# Mutating a nanobody against a Eubacterium XRE family regulator

The target is an XRE family transcriptional regulator from Eubacterium.

Target sequence: MFYYNIKESGKRIKELRKAKGLTQEKLSEKIGISCQGLKMIECGINGARIDTFVYLAEVLDTTIDYLVLGRSCMVIDDE

Starting nanobody, numbered sequentially: QVQLVESGGGLVQPGRSLRLSCAASGYTIRYAILAWYRQAPGKQRELVASIGISGSATYADSVKGRFTISRDNGKNTVYLQMNSLKPEDTAVYYCNVIGTDYWGQGTQVTVSS

Here is the predicted structure of the unmutated complex.
Amino acid sequence: MFYYNIKESGKRIKELRKAKGLTQEKLSEKIGISCQGLKMIECGINGARIDTFVYLAEVLDTTIDYLVLGRSCMVIDDE
Amino acid sequence: QVQLVESGGGLVQPGRSLRLSCAASGYTIRYAILAWYRQAPGKQRELVASIGISGSATYADSVKGRFTISRDNGKNTVYLQMNSLKPEDTAVYYCNVIGTDYWGQGTQVTVSS
Repeated sequence: MFYYNIKESGKRIKELRKAKGLTQEKLSEKIGISCQGLKMIECGINGARIDTFVYLAEVLDTTIDYLVLGRSCMVIDDE
Repeated sequence: QVQLVESGGGLVQPGRSLRLSCAASGYTIRYAILAWYRQAPGKQRELVASIGISGSATYADSVKGRFTISRDNGKNTVYLQMNSLKPEDTAVYYCNVIGTDYWGQGTQVTVSS
């Protein structure tokens, strides 16, 4: 069962940020939040707002579904 | 059952090119973020390149300008074109679906004169 786990979501954000070669400073700048705010999200201390997830998905070239729920493409392919 | 199968490795002289392929089965790559990693003997595995769902590519500094990652969702395959190969590119190359335990068995690339 998928649910929003803020710690696991933060880990996915951090992993993708590193895979894109972005520092926390650079990513926070691109998505319009403070660097400290991004640190708290990645560490799983704070959840992210919906609009923050929209910007994250765009910059990280992924889906909100993956960032929030950890759900990637296994079920969707059969559509 | 999910399976990733790398191919295209080999022994080549410096300055030559290789194209690696990673074919997925039991899993669609369409909405997945894909990466190539490499691991030389006695070293930690390192990220070489990644590609997002719209095709946005990112590269390690050591391979920028020489390597190109691409994806073909219709063939459920991700590629790594490696040009101007150097001895320091020698490693086992693995493909991975980022955020998952899905890894291939690896393909050996050896660059030596």

All structures and binding outcomes here are predictions, with no measurements behind them.

## Design 1: S54R, T100S

The nanobody's S54, in CDR2, hydrogen-bonds to target D61, while T100 in CDR3 has no steady partner. The predicted verdict is a gain, making this design the baseline.

R54 forms a salt bridge with D61 and hydrogen-bonds to the backbone of target A57, although binder I53 loses some contact with D61. S100 stays unengaged, so charge pairing is the likelier explanation, but neither mutation is tested alone.

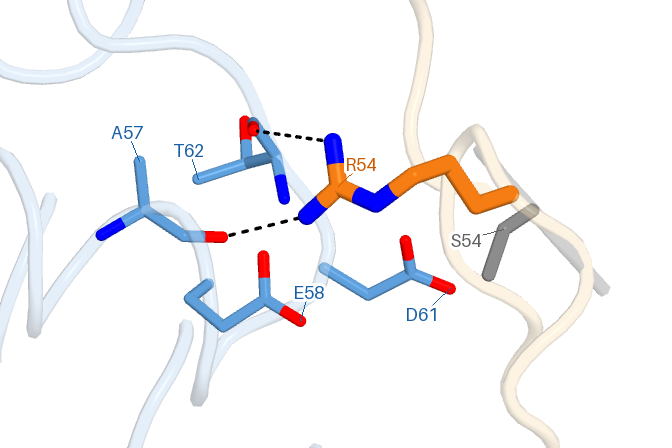
S54R beside target A57, E58 and D61, with the old side chain gray, the new one orange and target residues blue. These views use one predicted model apiece and draw its polar contacts as dashes; the discussion ignores those that don't recur across predictions.

## Design 2: Y27M, I53L

Y27 in CDR1 rests against target C73. I53 in CDR2 touches target T62 and shares a backbone hydrogen bond with D61. Applied together, the mutations yield a looser predicted binder and are dropped. No reliable pose emerges to show why.

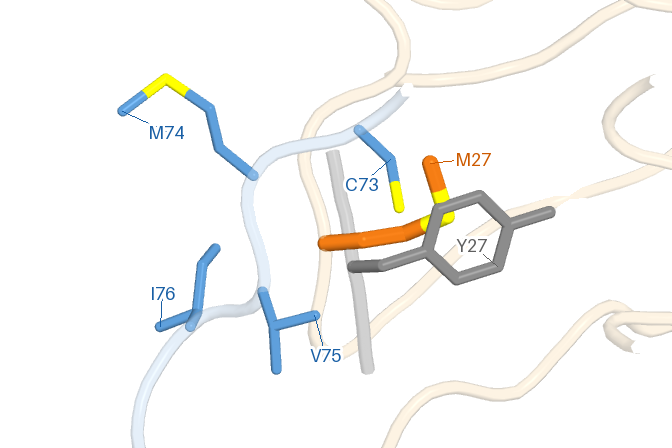
Y27M near target C73 through I76.

## Design 3: I33V, G52S

I33 in CDR1 sits against target L16, T62 and Y66, while G52 in CDR2 grazes D61. Introduced into the baseline, the pair produces a large loss in predicted binding and is discarded. The pose is uncertain, leaving lost packing and a crowded CDR2 both plausible.

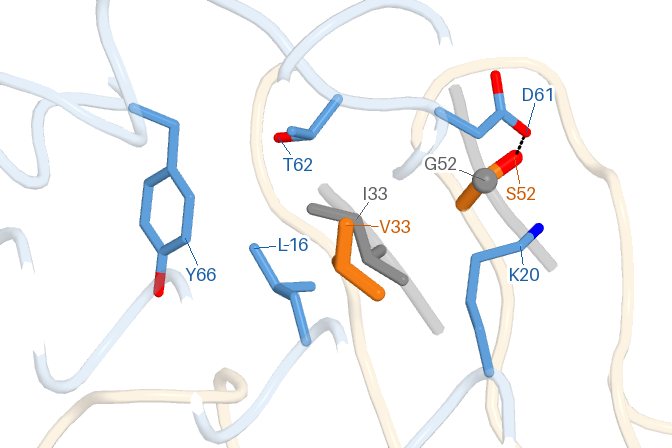
I33V and G52S with target L16, D61, T62 and Y66.

## Design 4: G26S, S50R, I53K

G26 in CDR1, S50 in CDR2 and I53 hydrogen-bond to the target backbone at I76, A19 and D61, respectively. If these mutations are made, binding is expected to be far poorer, so the baseline stands. The complex cannot be placed confidently; two long, charged side chains may fit badly where the chains approach closely.

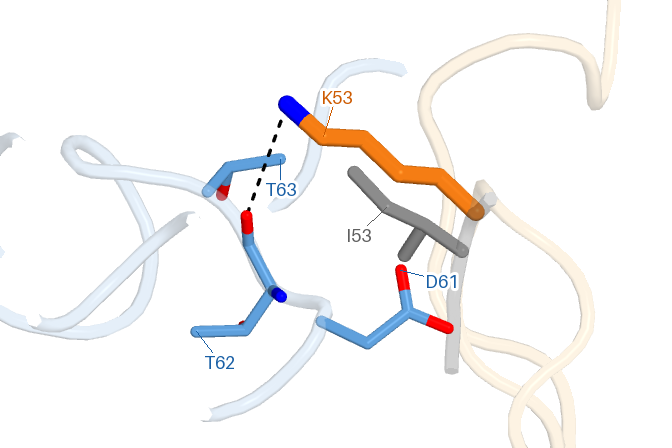
I53K beside target D61, T62 and T63.

## Design 5: Y31I, R54L, I98L

Y31 in CDR1 brushes target T63 and S72, R54 pairs with D61, and I98 in CDR3 lies against E15 and L16. The computed verdict is a heavy loss, and nothing is kept. There is no dependable pose, but leucine cannot form arginine's salt bridge, which may contribute.

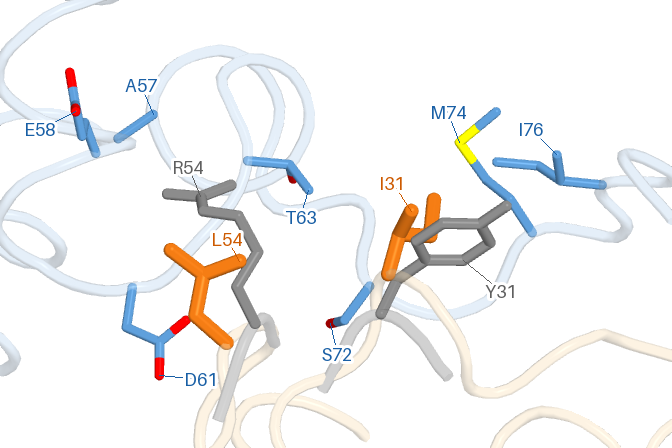
R54L and Y31I with target D61, T63 and S72.

## Design 6: T28I, I53F, G99K

T28 in CDR1 and I53 pair with the backbones of target M74 and D61, and the backbone of G99 in CDR3 hydrogen-bonds to E15. These mutations yield a much looser modelled binder and are set aside. Added bulk may obstruct those bonds, though the structure is too uncertain to tell.

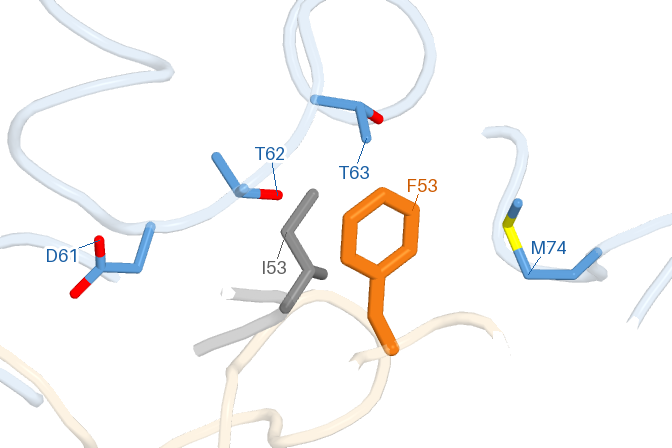
I53F near target D61, T62, T63 and M74.

## Design 7: G52D, S56A

G52 lies just within reach of target D61, and S56 in CDR2 hydrogen-bonds to target K20 and D61. In the baseline, the pair produces a steep loss in predicted binding and is rejected. Without a trustworthy pose, chemistry offers two guesses: aspartate may repel D61, and alanine lacks a hydroxyl for K20.

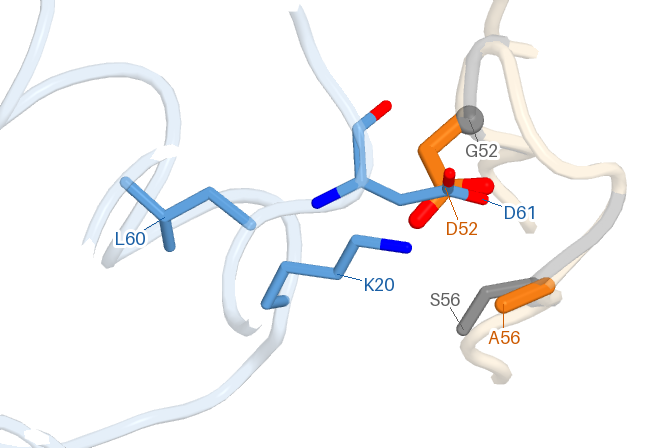
S56A and G52D, overlaid on the earlier pose, with target K20, L60 and D61.

## Design 8: G26F, I33R, T58R

G26 bonds to the backbone of target I76, I33 nestles among L16, T62 and Y66, and T58 in CDR2 leans on K20. With these mutations, predicted binding is far poorer, and the baseline holds. No clear arrangement results. R33 might bury a charge in a largely nonpolar patch, and R58 might repel target K20.

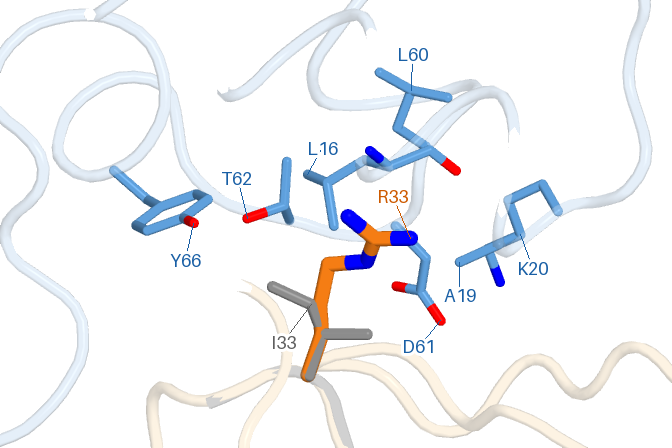
I33R, overlaid on the earlier pose, among target L16, L60, T62 and Y66.

## Design 9: T28S, I98V

T28 contacts target M74, and I98 contacts E15 and L16. The predicted verdict is neutral, so the baseline is unchanged.

S28 keeps the backbone bond to M74 but loses the packing. V98 trades target E15 for A19, and binder I33 loses touch with T62. These small shifts may offset one another.

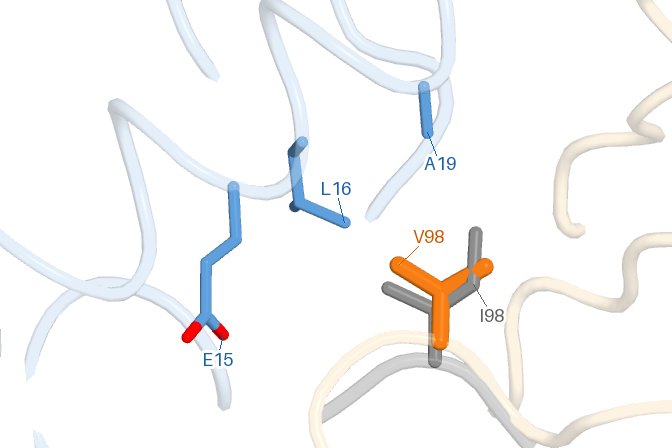
I98V against target E15, L16 and A19.

## Design 10: I53V, R54S, I98V

I53 touches target T62, R54 pairs with D61, and I98 meets E15 and L16. Shortening all three yields a far looser predicted binder, which is dropped. Its pose is unreliable, but I98V is tolerated in design 9, so suspicion falls on the CDR2 mutations.

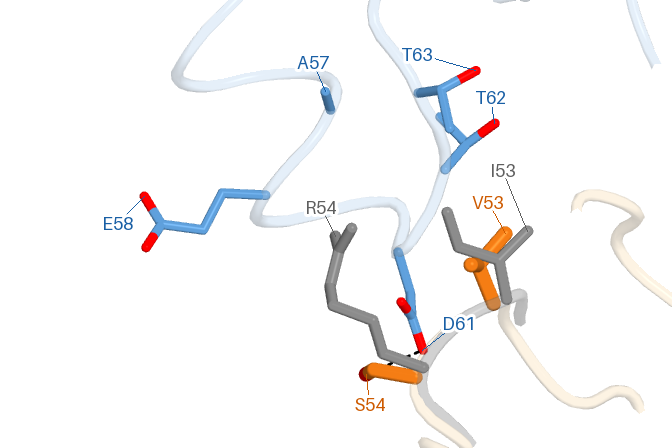
R54S and I53V with target E58, D61 and T62.

## Design 11: I33V

I33 contacts target L16, T62 and Y66. Introduced alone, I33V produces a gain in predicted binding and joins the baseline.

V33 retains only L16, and binder S56 loses its backbone bond to K20, so the contacts do not explain the gain. The result does implicate G52S in design 3's loss.

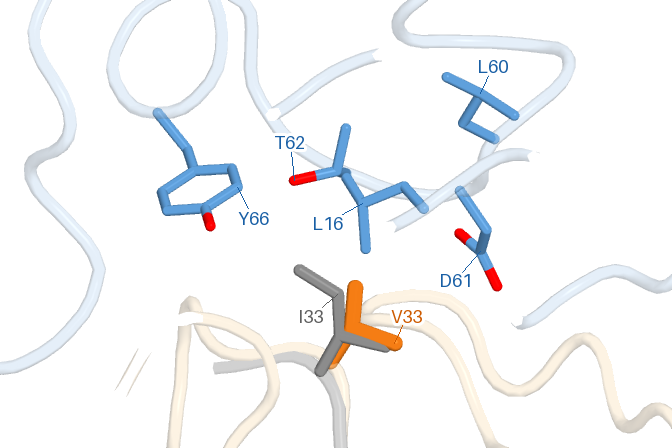
I33V among target L16, T62 and Y66.

## Design 12: G26P, G52S

G26 now skims target V75 and I76, and G52 skims D61. If both glycines are replaced, binding is expected to be much poorer, so both stay. No convincing pose emerges, but the recurrence of G52S suggests that this position needs glycine's small size or flexibility.

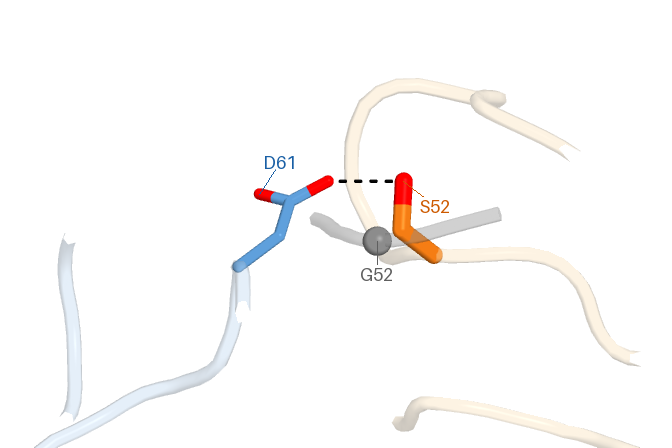
G52S next to target D61.

## Design 13: Y27M, G52H

Y27 rests on target C73, and G52 sits near D61. The computed verdict is a large loss, and neither mutation is kept. The geometry is uncertain; histidine may crowd CDR2, though Y27M could also contribute.

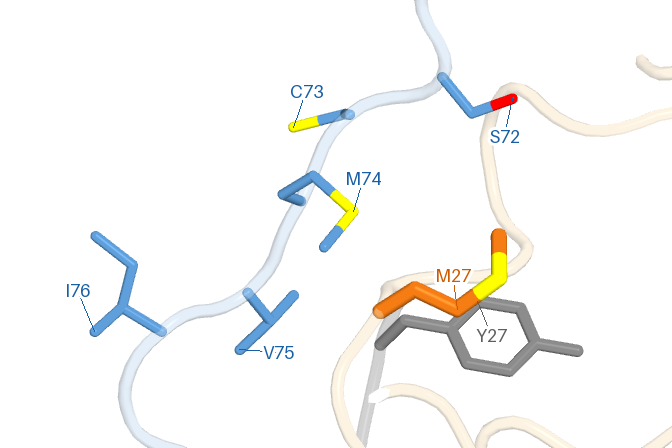
Y27M alongside target S72 through I76.

## Design 14: G52H, G55S, T58S

Within CDR2, G52 grazes target D61, the G55 backbone hydrogen-bonds to it, and T58 touches K20. These mutations yield a much looser predicted binder and are discarded. Again the pose is unresolved. Every design replacing G52 has fared badly, consistent with a tightly constrained loop, although each carries other mutations.

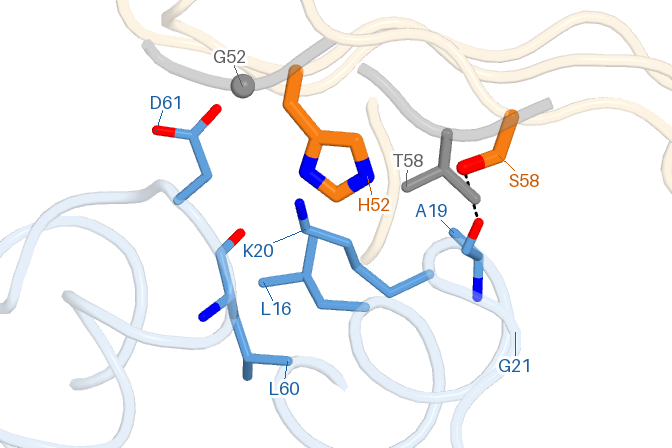
G52H and T58S with target A19, K20 and D61.

## Design 15: Y27A, T28E

Y27 and T28 lie against target C73 and M74. Introduced into the baseline, the mutations produce a gain in modelled binding, and both are carried forward.

A27 still touches C73, while E28 contacts M74 and I76 and bonds to the M74 backbone. Binder G26 regains its backbone bond with I76, and binder V2 and V33 pick up V75 and T62, though G99 loses its bond to target E15. Together, the mutations may let CDR1 lie closer along the target's C-terminal stretch.

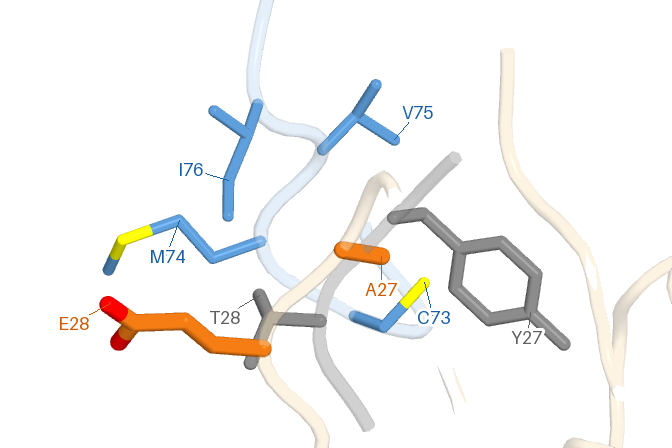
T28E and Y27A along target C73 through I76.

## Design 16: G26L, T58W, G99W

G26 pairs with the backbone of target I76, T58 meets K20, and G99 lightly touches E15, Y66 and S72. With all three enlarged, binding is predicted to be far poorer, and the baseline stands.

L26 keeps the backbone bond, W58 covers target A19 through G21, and W99 reaches E15. However, binder V2, V97 and Y102 lose target V75, S72 and C73. The bulk may gain local contacts while displacing the C-terminal stretch.

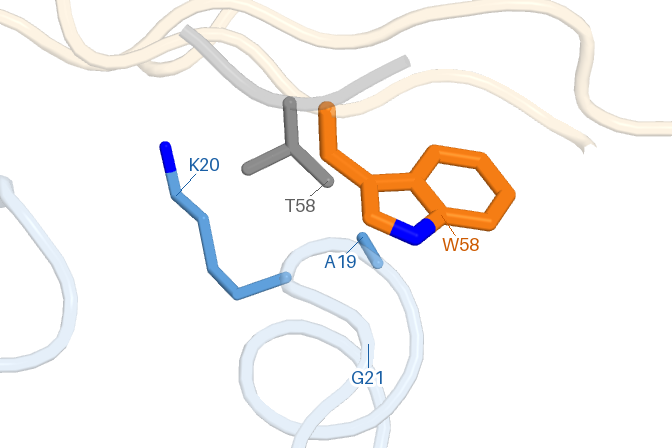
T58W beside target A19, K20 and G21.

## Design 17: A32Y, I98F

A32 in CDR1 touches target C73, and I98 touches E15 and L16. The predicted verdict is a loss, so both are retained.

Y32 spans target S72 through M74 and hydrogen-bonds to the M74 backbone, while F98 adds A19. Binder G26 and E28 lose their backbone bonds, and Y31 loses target T63. The rings may wedge CDR1 out of position.

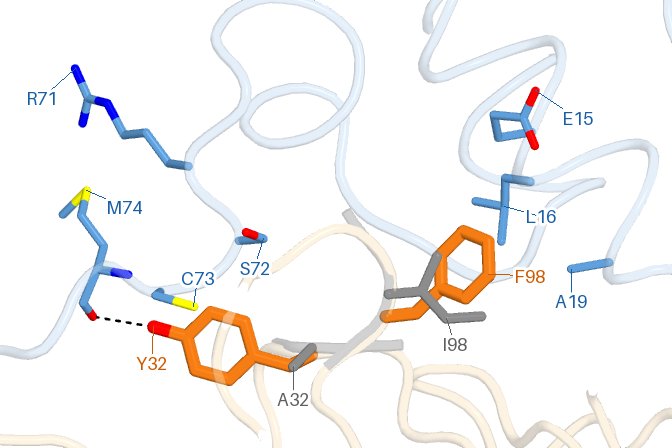
I98F and A32Y with target E15, L16, A19 and S72 through M74.

## Design 18: A32L, A57I, I98V

A32 contacts target C73 and I98 contacts E15 and L16, while the binder's A57, in CDR2, has no steady partner. These mutations yield a tighter predicted binder, which becomes the baseline.

L32 meets target S72, and I57 remains unengaged. V98 touches E15, L16 and A19, and its backbone and that of S100 hydrogen-bond to target Y66. Binder S50 gains packing against A19, and S56 gains a bond to D61. The G26 and E28 backbone bonds disappear here too, so they seem dispensable. Better seating of CDR3 may explain the gain, but no mutation can be credited alone.

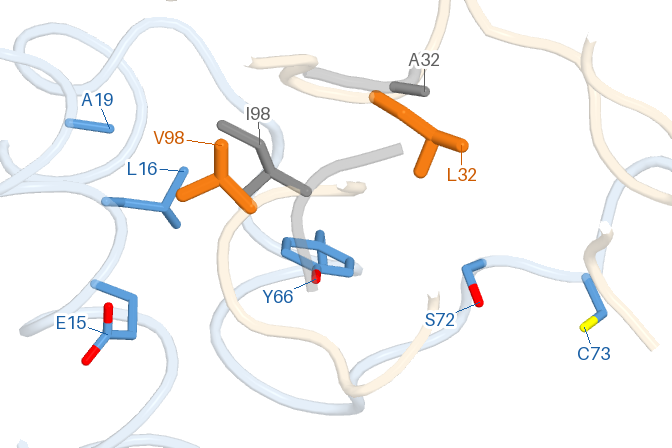
I98V and A32L with target E15, L16, A19, Y66 and S72.

## What the predictions favor

Design 18 is the best overall, with far better predicted binding than the start. It carries Y27A, T28E, A32L, I33V, S54R, A57I, I98V and T100S.

Final sequence: QVQLVESGGGLVQPGRSLRLSCAASGAEIRYLVLAWYRQAPGKQRELVASIGIRGSITYADSVKGRFTISRDNGKNTVYLQMNSLKPEDTAVYYCNVVGSDYWGQGTQVTVSS

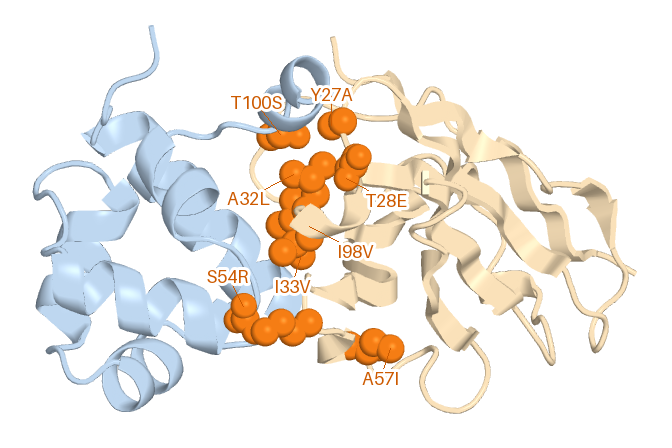
The final complex, with the target pale blue, the binder pale orange and side chains that differ from the start as orange spheres.

The predictions favor a CDR2 wrapped around target D61, with backbone hydrogen bonds from binder residues 53 through 56. Arginine at 54 pairs with target E58 and D61, I53 covers T62, and the small hydroxyl-bearing S50, S56 and T58 engage A19 and K20. Keep glycine at 52 and isoleucine at 53, since every combination replacing either loses predicted binding.

Around target L16 and A19, modest nonpolar side chains are favored: valines at 33 and 98, supported by framework L47. In CDR1, alanine at 27 with glutamate at 28 does well, and leucine at 32 fits beside target S72.

The predictions disfavor combinations that remove R54, put positive charges at binder positions 33, 50, 53 or 58, or add large rings to the interface. Extra contact at one position can cost the fit elsewhere.